Design review of a nanobody against a Pseudomonas antibiotic biosynthesis monooxygenase family protein

Target sequence: MHINAINTLEVRFAEEPDDSFEQRLAVYRERFEAEQGCVGFSVSRSQLEPHLWLLTGHWANAAQMTEHFHTEGMTELVRELVEYQASVNFASFSKVITED

Starting nanobody, numbered sequentially along the chain: QVQLVESGGGSVQAGGSLRLSCAASGYTLSRLSFGWFRQAPGKEREGVAALYTSSGSTYYADSVKGRFTVSLDNAKNTVYLQMNSLKPEDTALYYCAAILDDPGYPGPLGIILYWGQGTQVTVSA

Co-folded model of the target and the binder:
């Protein structure tokens, strides 16, 4: 299965998130990984800036990634991040170098 | 917790004016933008106007261009919709919405995070 599109949420927390928020992120990850065309979804923390996190979705194609943006799950996640006083920046990317 | 409270709705004759207000509370992020939506009986909710705070740009539906103006008073944390030259077809329930406006989000209005409860506007012939 090939990854042809990637989305990222760069999240900068004002204060380090607690364990319950991390558990809710795991629930969001499972929901997103069940969506059509999702190859994987990861939650990463910067090695140098512990309040800087990167949420990354890997998609089979751009259309499926775009549908993901309009889901209730994405809206709920972003709302929770805003309530947690985080700043959020979106980015999306298409594969440049194709493989067989 | 973010709350949006609309006010200023009411009844007016065609050709009249109304100014809607949306008081916002609970905001801590400067990147929230605001939009006005409306829903007439039996129709789907439609975007009317938006103010994108990061760019300062505005959006207006074709049906309201030149008649409606959206504005923001940062000191009062309040968004306004000035509605002039009102027509019976403007009759609807009007909603304020808070939007996360990020240039990286692939959508014309951004991601809508919060809705107000709505304020009724009725325009009689």
């Amino acid at each position: 299965m090939h990854i042809n599109a990637i989305n990222t949420l760069e999240v900068r927390f004002a204060e380090e998130p607690d364990d319950s928020f991390e558990q809710r992120l795991a629930v969001y990850r499972e929901r997103f990984e069940a969506e059509q065309g999702c190859v994987g979804f990861s939650v990463s923390r910067s090695q140098l800036e512990p309040h800087l996190w990167l949420l990354t979705g890997h998609w089979a194609n751009a259309a499926q990634m775009t549908e993901h943006f309009h889901t209730e799950g994405m809206t709920e996640l972003v709302r929770e991040l805003v309530e947690y006083q985080a700043s959020v920046n979106f980015a999306s990317f298409s594969k440049v170098i194709t493989e067989d | 917790q973010v709350q949006l409270v609309e006010s200023g709705g009411g009844s007016v004759q065609a050709g009249g004016s109304l100014r809607l207000s949306c008081a916002a509370s609970g905001y801590t992020l400067s990147r929230l933008s605001f939009g006005w939506f409306r829903q007439a009986p039996g129709k789907e909710r439609e975007g009317v106007a938006a103010l994108y705070t990061s760019s300062g740009s505005t959006y207006y539906a074709d049906s309201v261009k030149g008649r409606f103006t959206v504005s923001l008073d940062n000191a009062k944390n309040t968004v306004y919709l000035q509605m002039n030259s009102l027509k019976p077809e403007d009759t609807a329930l009007y909603y304020c919405a808070a939007i996360l406006d990020d240039p990286g989000y692939p959508g014309p209005l951004g991601i809508i995070l919060y809705w107000g409860q709505g304020t009724q506007v009725t325009v009689s012939a």

The structures described here are predictions, and every shift in binding comes from a computational model's assessment of them rather than from measurement.

1. The round tests arginine in place of Tyr105, a CDR3 residue that rests against target Phe69 and Phe90 and hydrogen-bonds to the Phe69 backbone. The predicted binding outlook is roughly neutral against the parent sequence, meaning the best design so far, which is retained. Arginine only grazes target Met65, Thr66 and Ser92, and the pose shifts. Binder Asp102 moves toward target Ala91 and Ser92 while binder Leu100 meets target Val78, which may offset the lost aromatic contacts.

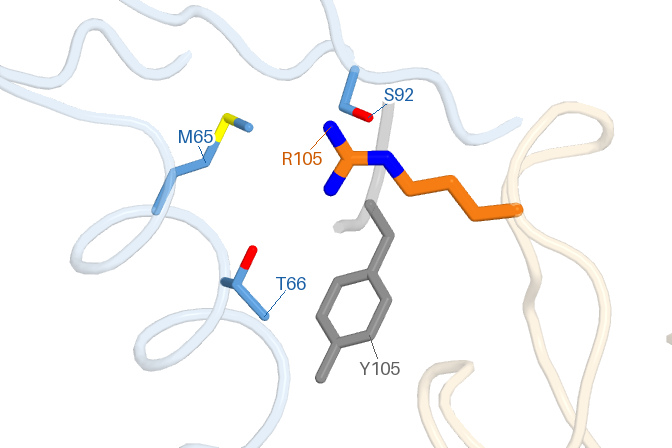
Arginine in place of Tyr105 near target Met65, Thr66 and Ser92, with the old binder laid onto the new pose (old side chain gray, new one orange, target residues blue). Only one of the repeated predictions is pictured each time, with dashes for its possible hydrogen bonds; only those that persist from model to model count as bonds in the text.

2. Tyrosine goes in place of Asp102, a CDR3 residue that lies against the target strand at Asn89 and Phe90 and hydrogen-bonds to the Phe90 backbone. Scored against the target, the variant shows a large predicted loss in affinity and is dropped. It has no dependable modelled pose. A bulky ring probably cannot sit where the short aspartate approaches the strand.

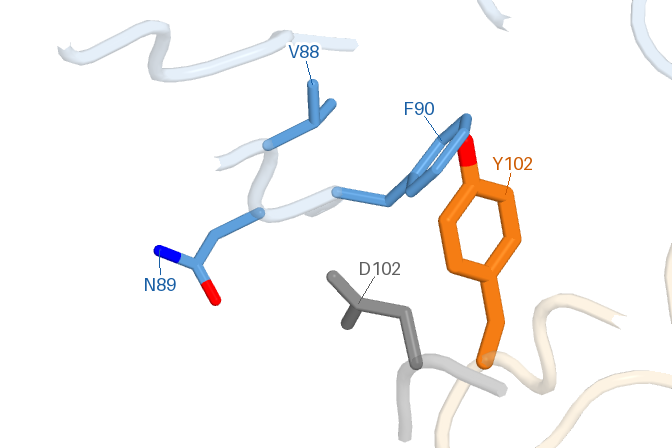
Tyrosine in place of Asp102, laid onto the parent's pose, with target Val88, Asn89 and Phe90.

3. The change is glycine in place of Thr28, which sits in CDR1 and brushes target Val82 and Gln85. For this binder, it is predicted to help binding, and the variant becomes the parent sequence. Glycine keeps only a faint touch on Val82, so the contacts do not explain the gain. Added freedom in the loop backbone is one possibility.

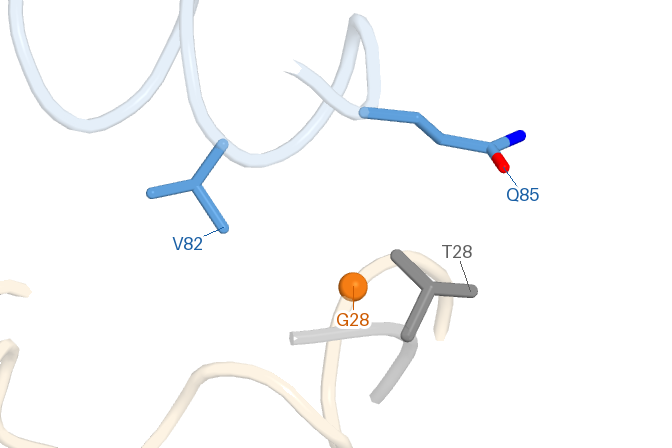
Glycine in place of Thr28, with target Val82 and Gln85.

4. Tryptophan goes in place of Leu113, a CDR3 residue whose side chain lies on Val78 and Val82 of a target helix and whose backbone hydrogen-bonds to target Arg79. Compared with the parent sequence, this produces much looser predicted binding and is set aside. The model cannot place the variant with confidence. The indole is probably too large for the spot leucine fills.

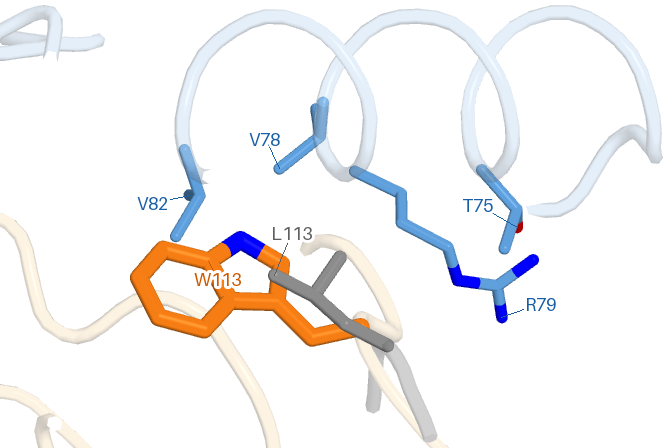
Tryptophan in place of Leu113, with target Thr75, Val78, Arg79 and Val82.

5. The round tests serine in place of Asp102, which in this parent hydrogen-bonds to target Asn89 as well as the Phe90 backbone and lies against both residues. The binder with serine is predicted to underperform the parent sequence, so aspartate stays. Serine still touches Phe90 but bonds to the target Val88 backbone instead. Binder Tyr105 loses its hold on target Phe69, suggesting a loop rearrangement that a new contact between binder Leu100 and target Val82 does not repay.

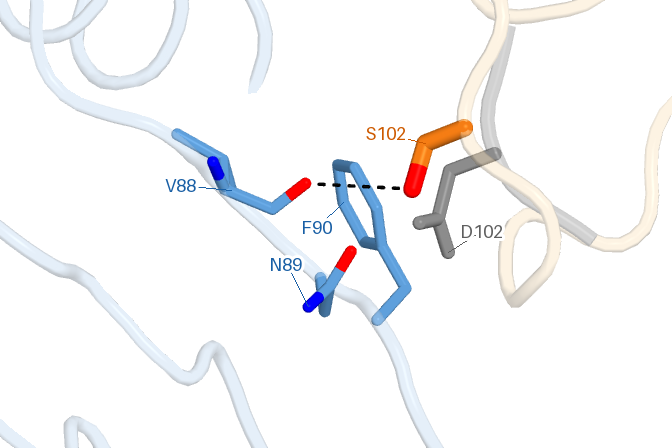
Serine in place of Asp102, with target Val88, Asn89 and Phe90.

6. Phenylalanine goes in place of Leu113, the binder's contact with target Val78, Val82 and, through its backbone, Arg79. The predicted binding outlook is negative, and leucine is kept. The ring lies against all three residues and the backbone bond survives, but the pose shifts. Although binder Leu100 gains contacts, binder Asp102 loses its hydrogen bonds to target Asn89 and Phe90. Making room at the helix seems to cost the binder its fit along the strand.

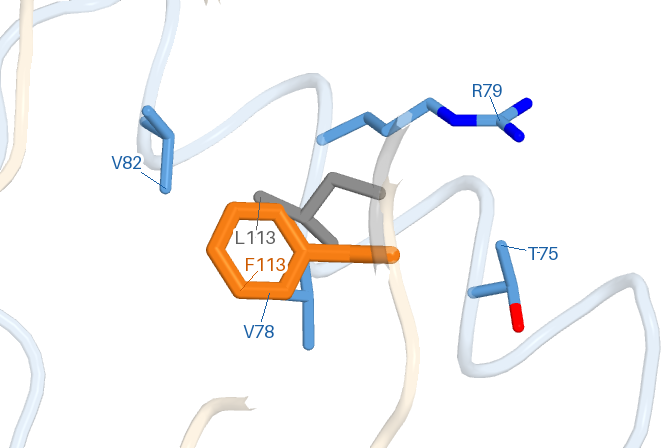
Phenylalanine in place of Leu113, with target Thr75, Val78, Arg79 and Val82.

7. The change is threonine in place of Gly104, a CDR3 residue in only glancing contact with target Phe90 and Ala91. Against the target, this variant scores as a large predicted loss in affinity and is discarded. No reliable pose emerges. Glycine can adopt backbone angles that other residues resist, and the loop may need that between binder Asp102 and Tyr105.

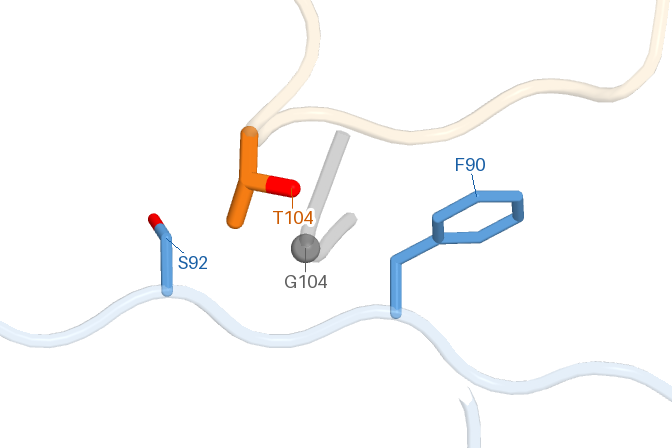
Threonine in place of Gly104, with target Phe90 and Ser92.

8. Tyrosine goes in place of Leu113, which covers target Val78 and Val82 and bonds through its backbone to Arg79. For this binder, the change is expected to hinder binding severely, and it is not kept. Its placement on the target is uncertain. All three aromatic residues fall short of leucine here, and the two larger ones fare worst, which points to a size limit.

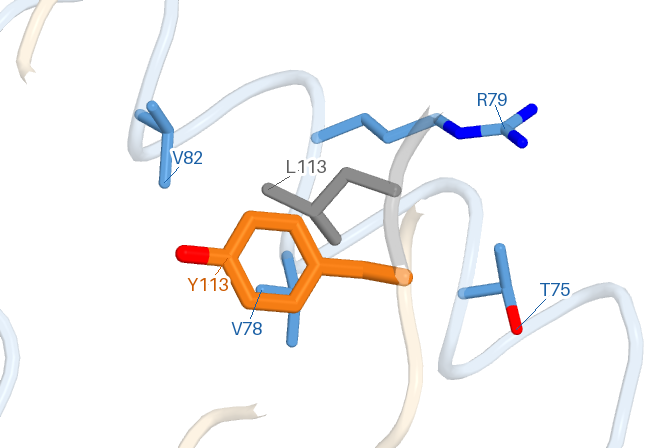
Tyrosine in place of Leu113, with target Thr75, Val78, Arg79 and Val82.

9. The round tests isoleucine in place of Tyr114, a CDR3 residue that lies against target Arg79 and Glu83 and hydrogen-bonds to the latter. Relative to the parent sequence, it produces far looser predicted binding, so tyrosine remains. The model settles on no convincing pose. A short, branched side chain probably cannot cover these long, charged residues as a flat ring does.

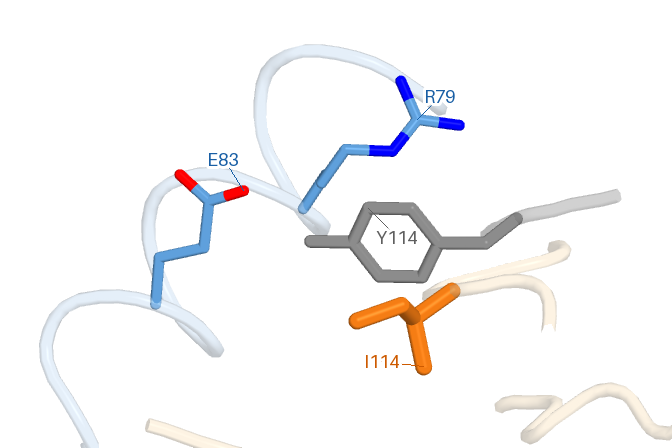
Isoleucine in place of Tyr114, with target Arg79 and Glu83.

10. Isoleucine goes in place of Gly104, which only skims target Phe90 and Ala91. The binder with this change is predicted to fall far below the parent sequence and is dropped. Again there is no trustworthy pose. Isoleucine, like threonine, branches right beside the backbone, so the two may distort the loop in the same way.

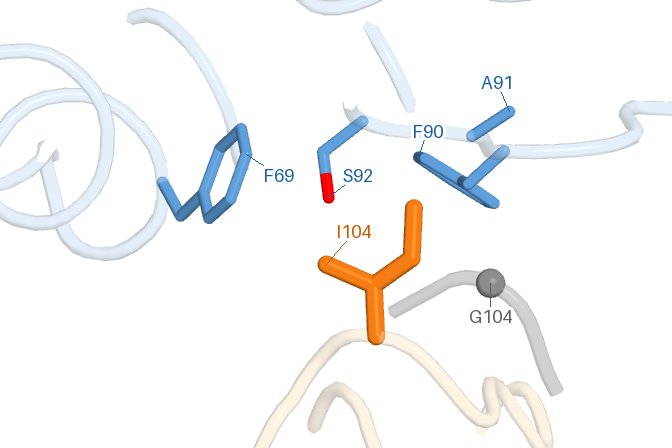
Isoleucine in place of Gly104, with target Phe69, Phe90, Ala91 and Ser92.

11. The change is threonine in place of Asp102, which touches and hydrogen-bonds to both target Asn89 and Phe90. The predicted binding outlook is strongly negative, and the parent sequence stands. Threonine rests on Phe90 but makes neither bond. Since serine does find a backbone partner here, the extra methyl group may keep threonine's hydroxyl from facing the strand.

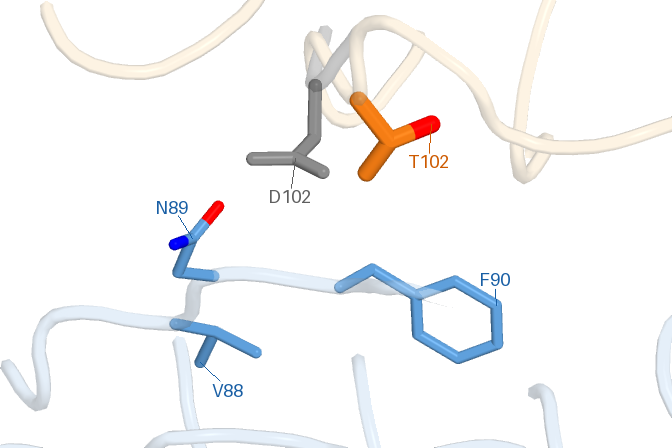
Threonine in place of Asp102, with target Val88, Asn89 and Phe90.

12. Tyrosine goes in place of Ile111, a CDR3 residue whose steady contact in this parent is target Val78. Scored against the target, the variant shows a predicted gain in affinity and becomes the parent sequence. Tyrosine nestles among target Phe69, Thr75, Val78 and Phe90, hydrogen-bonding to the backbones of Phe69 and Thr75 and to the Thr75 side chain. A ring with a polar tip seems to fill space that isoleucine leaves empty. That apparently outweighs the loss of binder Asp102's bond to target Asn89, along with binder Tyr105's bond and Pro106's contact to target Phe69.

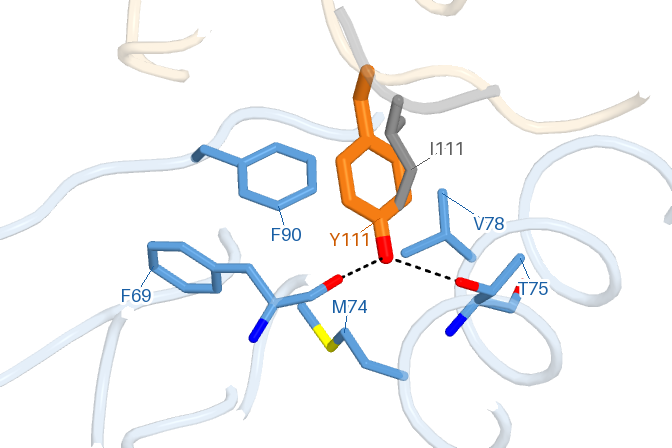
Tyrosine in place of Ile111, with target Phe69, Met74, Thr75, Val78 and Phe90.

13. The round tests tyrosine in place of Gly104, still at the fringe of target Phe90 and Ala91. For this binder, the change is predicted to hinder binding, and glycine is retained. The ring merely brushes the same residues, so it probably restricts the loop for nothing in return. The penalty is milder than with threonine or isoleucine, though the parent also differs.

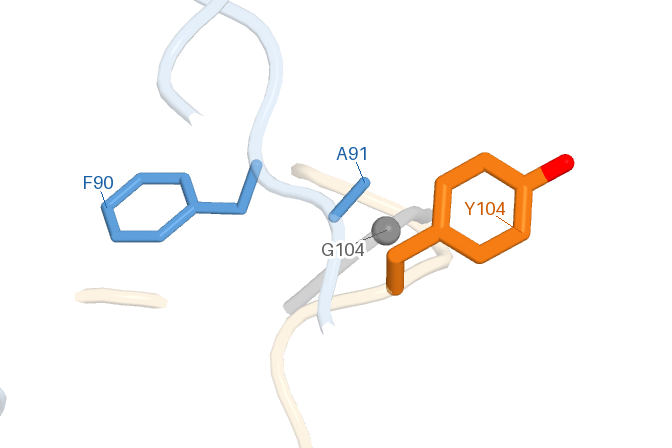
Tyrosine in place of Gly104, with target Phe90 and Ala91.

14. Glutamate goes in place of Leu109, a CDR3 residue with no consistent contact with the target. Compared with the parent sequence, it produces about equivalent predicted binding and is not adopted. Glutamate finds no partner either, although binder Pro106 regains target Phe69. The position probably faces away from the interface, where a charge matters little.

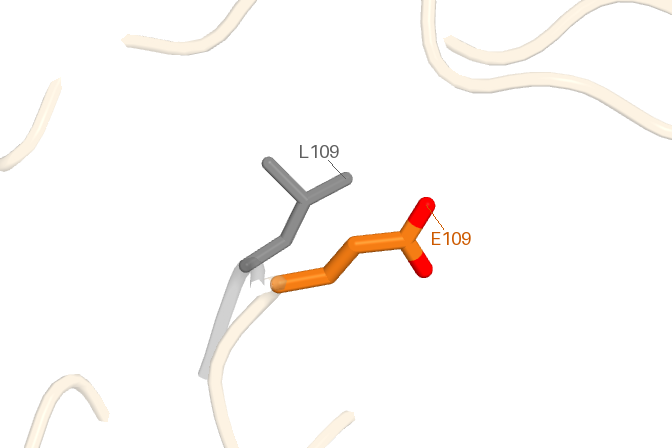
Glutamate in place of Leu109, with no target residue near enough to be drawn.

15. The change is tryptophan in place of Tyr27, a CDR1 residue lying against target Glu83. The binder with tryptophan is predicted to roughly match the parent sequence, which stays as it is. The new ring also rests on Glu83 and reaches nothing further, so either aromatic seems adequate.

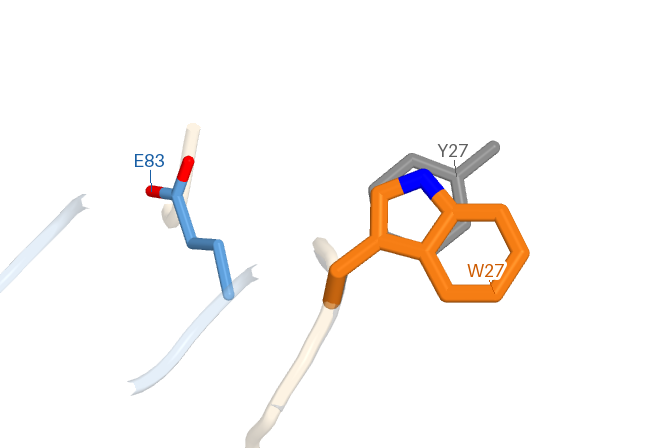
Tryptophan in place of Tyr27, with target Glu83.

16. Leucine goes in place of Tyr114, which now lies along target Arg79 and hydrogen-bonds to Glu83. The predicted binding outlook is strongly negative, and the change is dropped. As with isoleucine, the model offers no firm pose. Hydrophobicity alone appears insufficient, though these two changes cannot separate loss of the ring from loss of the hydroxyl.

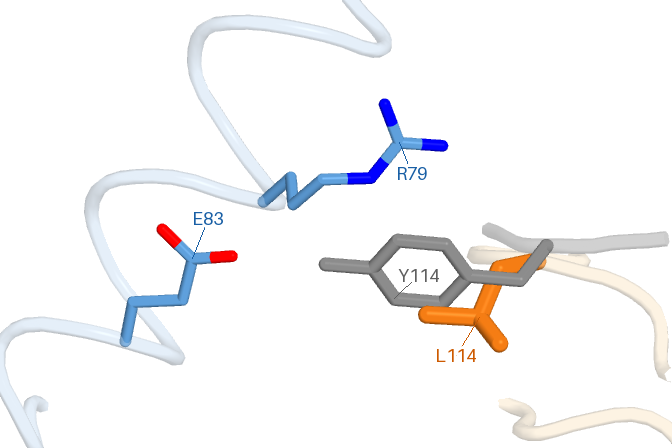
Leucine in place of Tyr114, with target Arg79 and Glu83.

17. The round tests tryptophan in place of Tyr114, the partner of target Arg79 and Glu83. Against the target, this variant scores as a predicted gain in affinity and becomes the parent sequence. The indole spreads across target Arg79, Val82 and Glu83, while binder Leu113 gives up Val82. The side-chain hydrogen bond to Glu83 is gone, which suggests that a broad aromatic face is what matters most here.

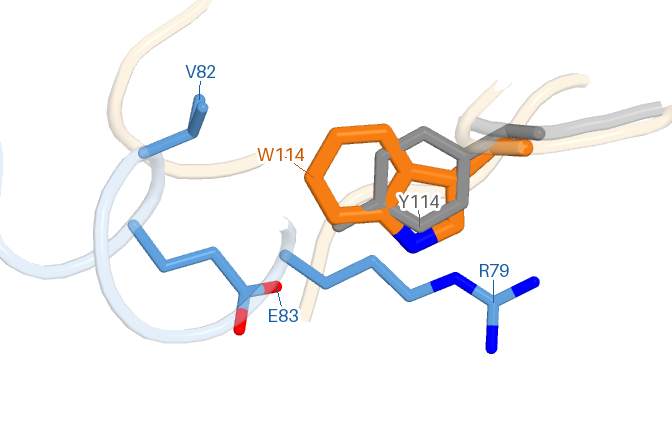
Tryptophan in place of Tyr114, with target Arg79, Val82 and Glu83.

18. Serine goes in place of Asp102, which in this parent touches target Asn89 and Phe90 but hydrogen-bonds only to the Phe90 backbone. For this binder, the change is predicted to be about binding-neutral, and aspartate stays. Serine keeps both the Phe90 contact and its backbone bond. The contrast with round 5 may arise because the Asn89 bond is already absent and binder Tyr111 now steadies the loop.

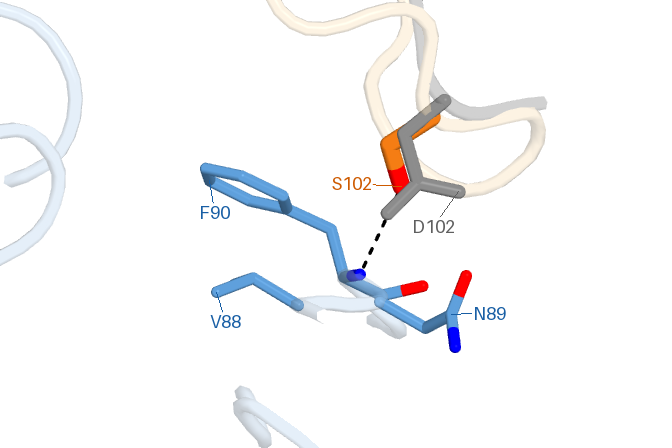
Serine in place of Asp102, with target Val88, Asn89 and Phe90.

The best design overall carries glycine in place of Thr28, tyrosine in place of Ile111 and tryptophan in place of Tyr114. It is predicted to bind far better than the starting nanobody, with a confidently modelled interface.

Final sequence: QVQLVESGGGSVQAGGSLRLSCAASGYGLSRLSFGWFRQAPGKEREGVAALYTSSGSTYYADSVKGRFTVSLDNAKNTVYLQMNSLKPEDTALYYCAAILDDPGYPGPLGYILWWGQGTQVTVSA

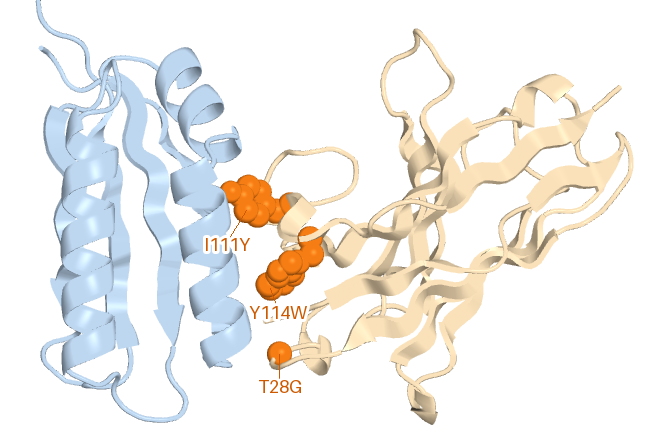
The whole final complex, with the target pale blue, the binder pale orange and the side chains that differ from the start as orange spheres.

The predictions favor a CDR3 that bridges the target's helical surface, from Phe69 to Glu83, and the strand around Phe90. At binder position 111 they favor tyrosine, whose ring and hydroxyl engage target Phe69, Thr75, Val78 and Phe90. Position 113 does best with the compact leucine against target Val78 and Arg79, and position 114 with a broad aromatic, preferably tryptophan, over target Arg79, Val82 and Glu83. Position 102 needs a small polar residue that can bond to the Phe90 backbone, with aspartate more dependable than serine. Glycine is preferred at binder positions 28 and 104, while 27, 105 and 109 each tolerate the one alternative tried. The changes to avoid are aromatics at 113, leucine or isoleucine at 114, tyrosine or threonine at 102, and added bulk at 104.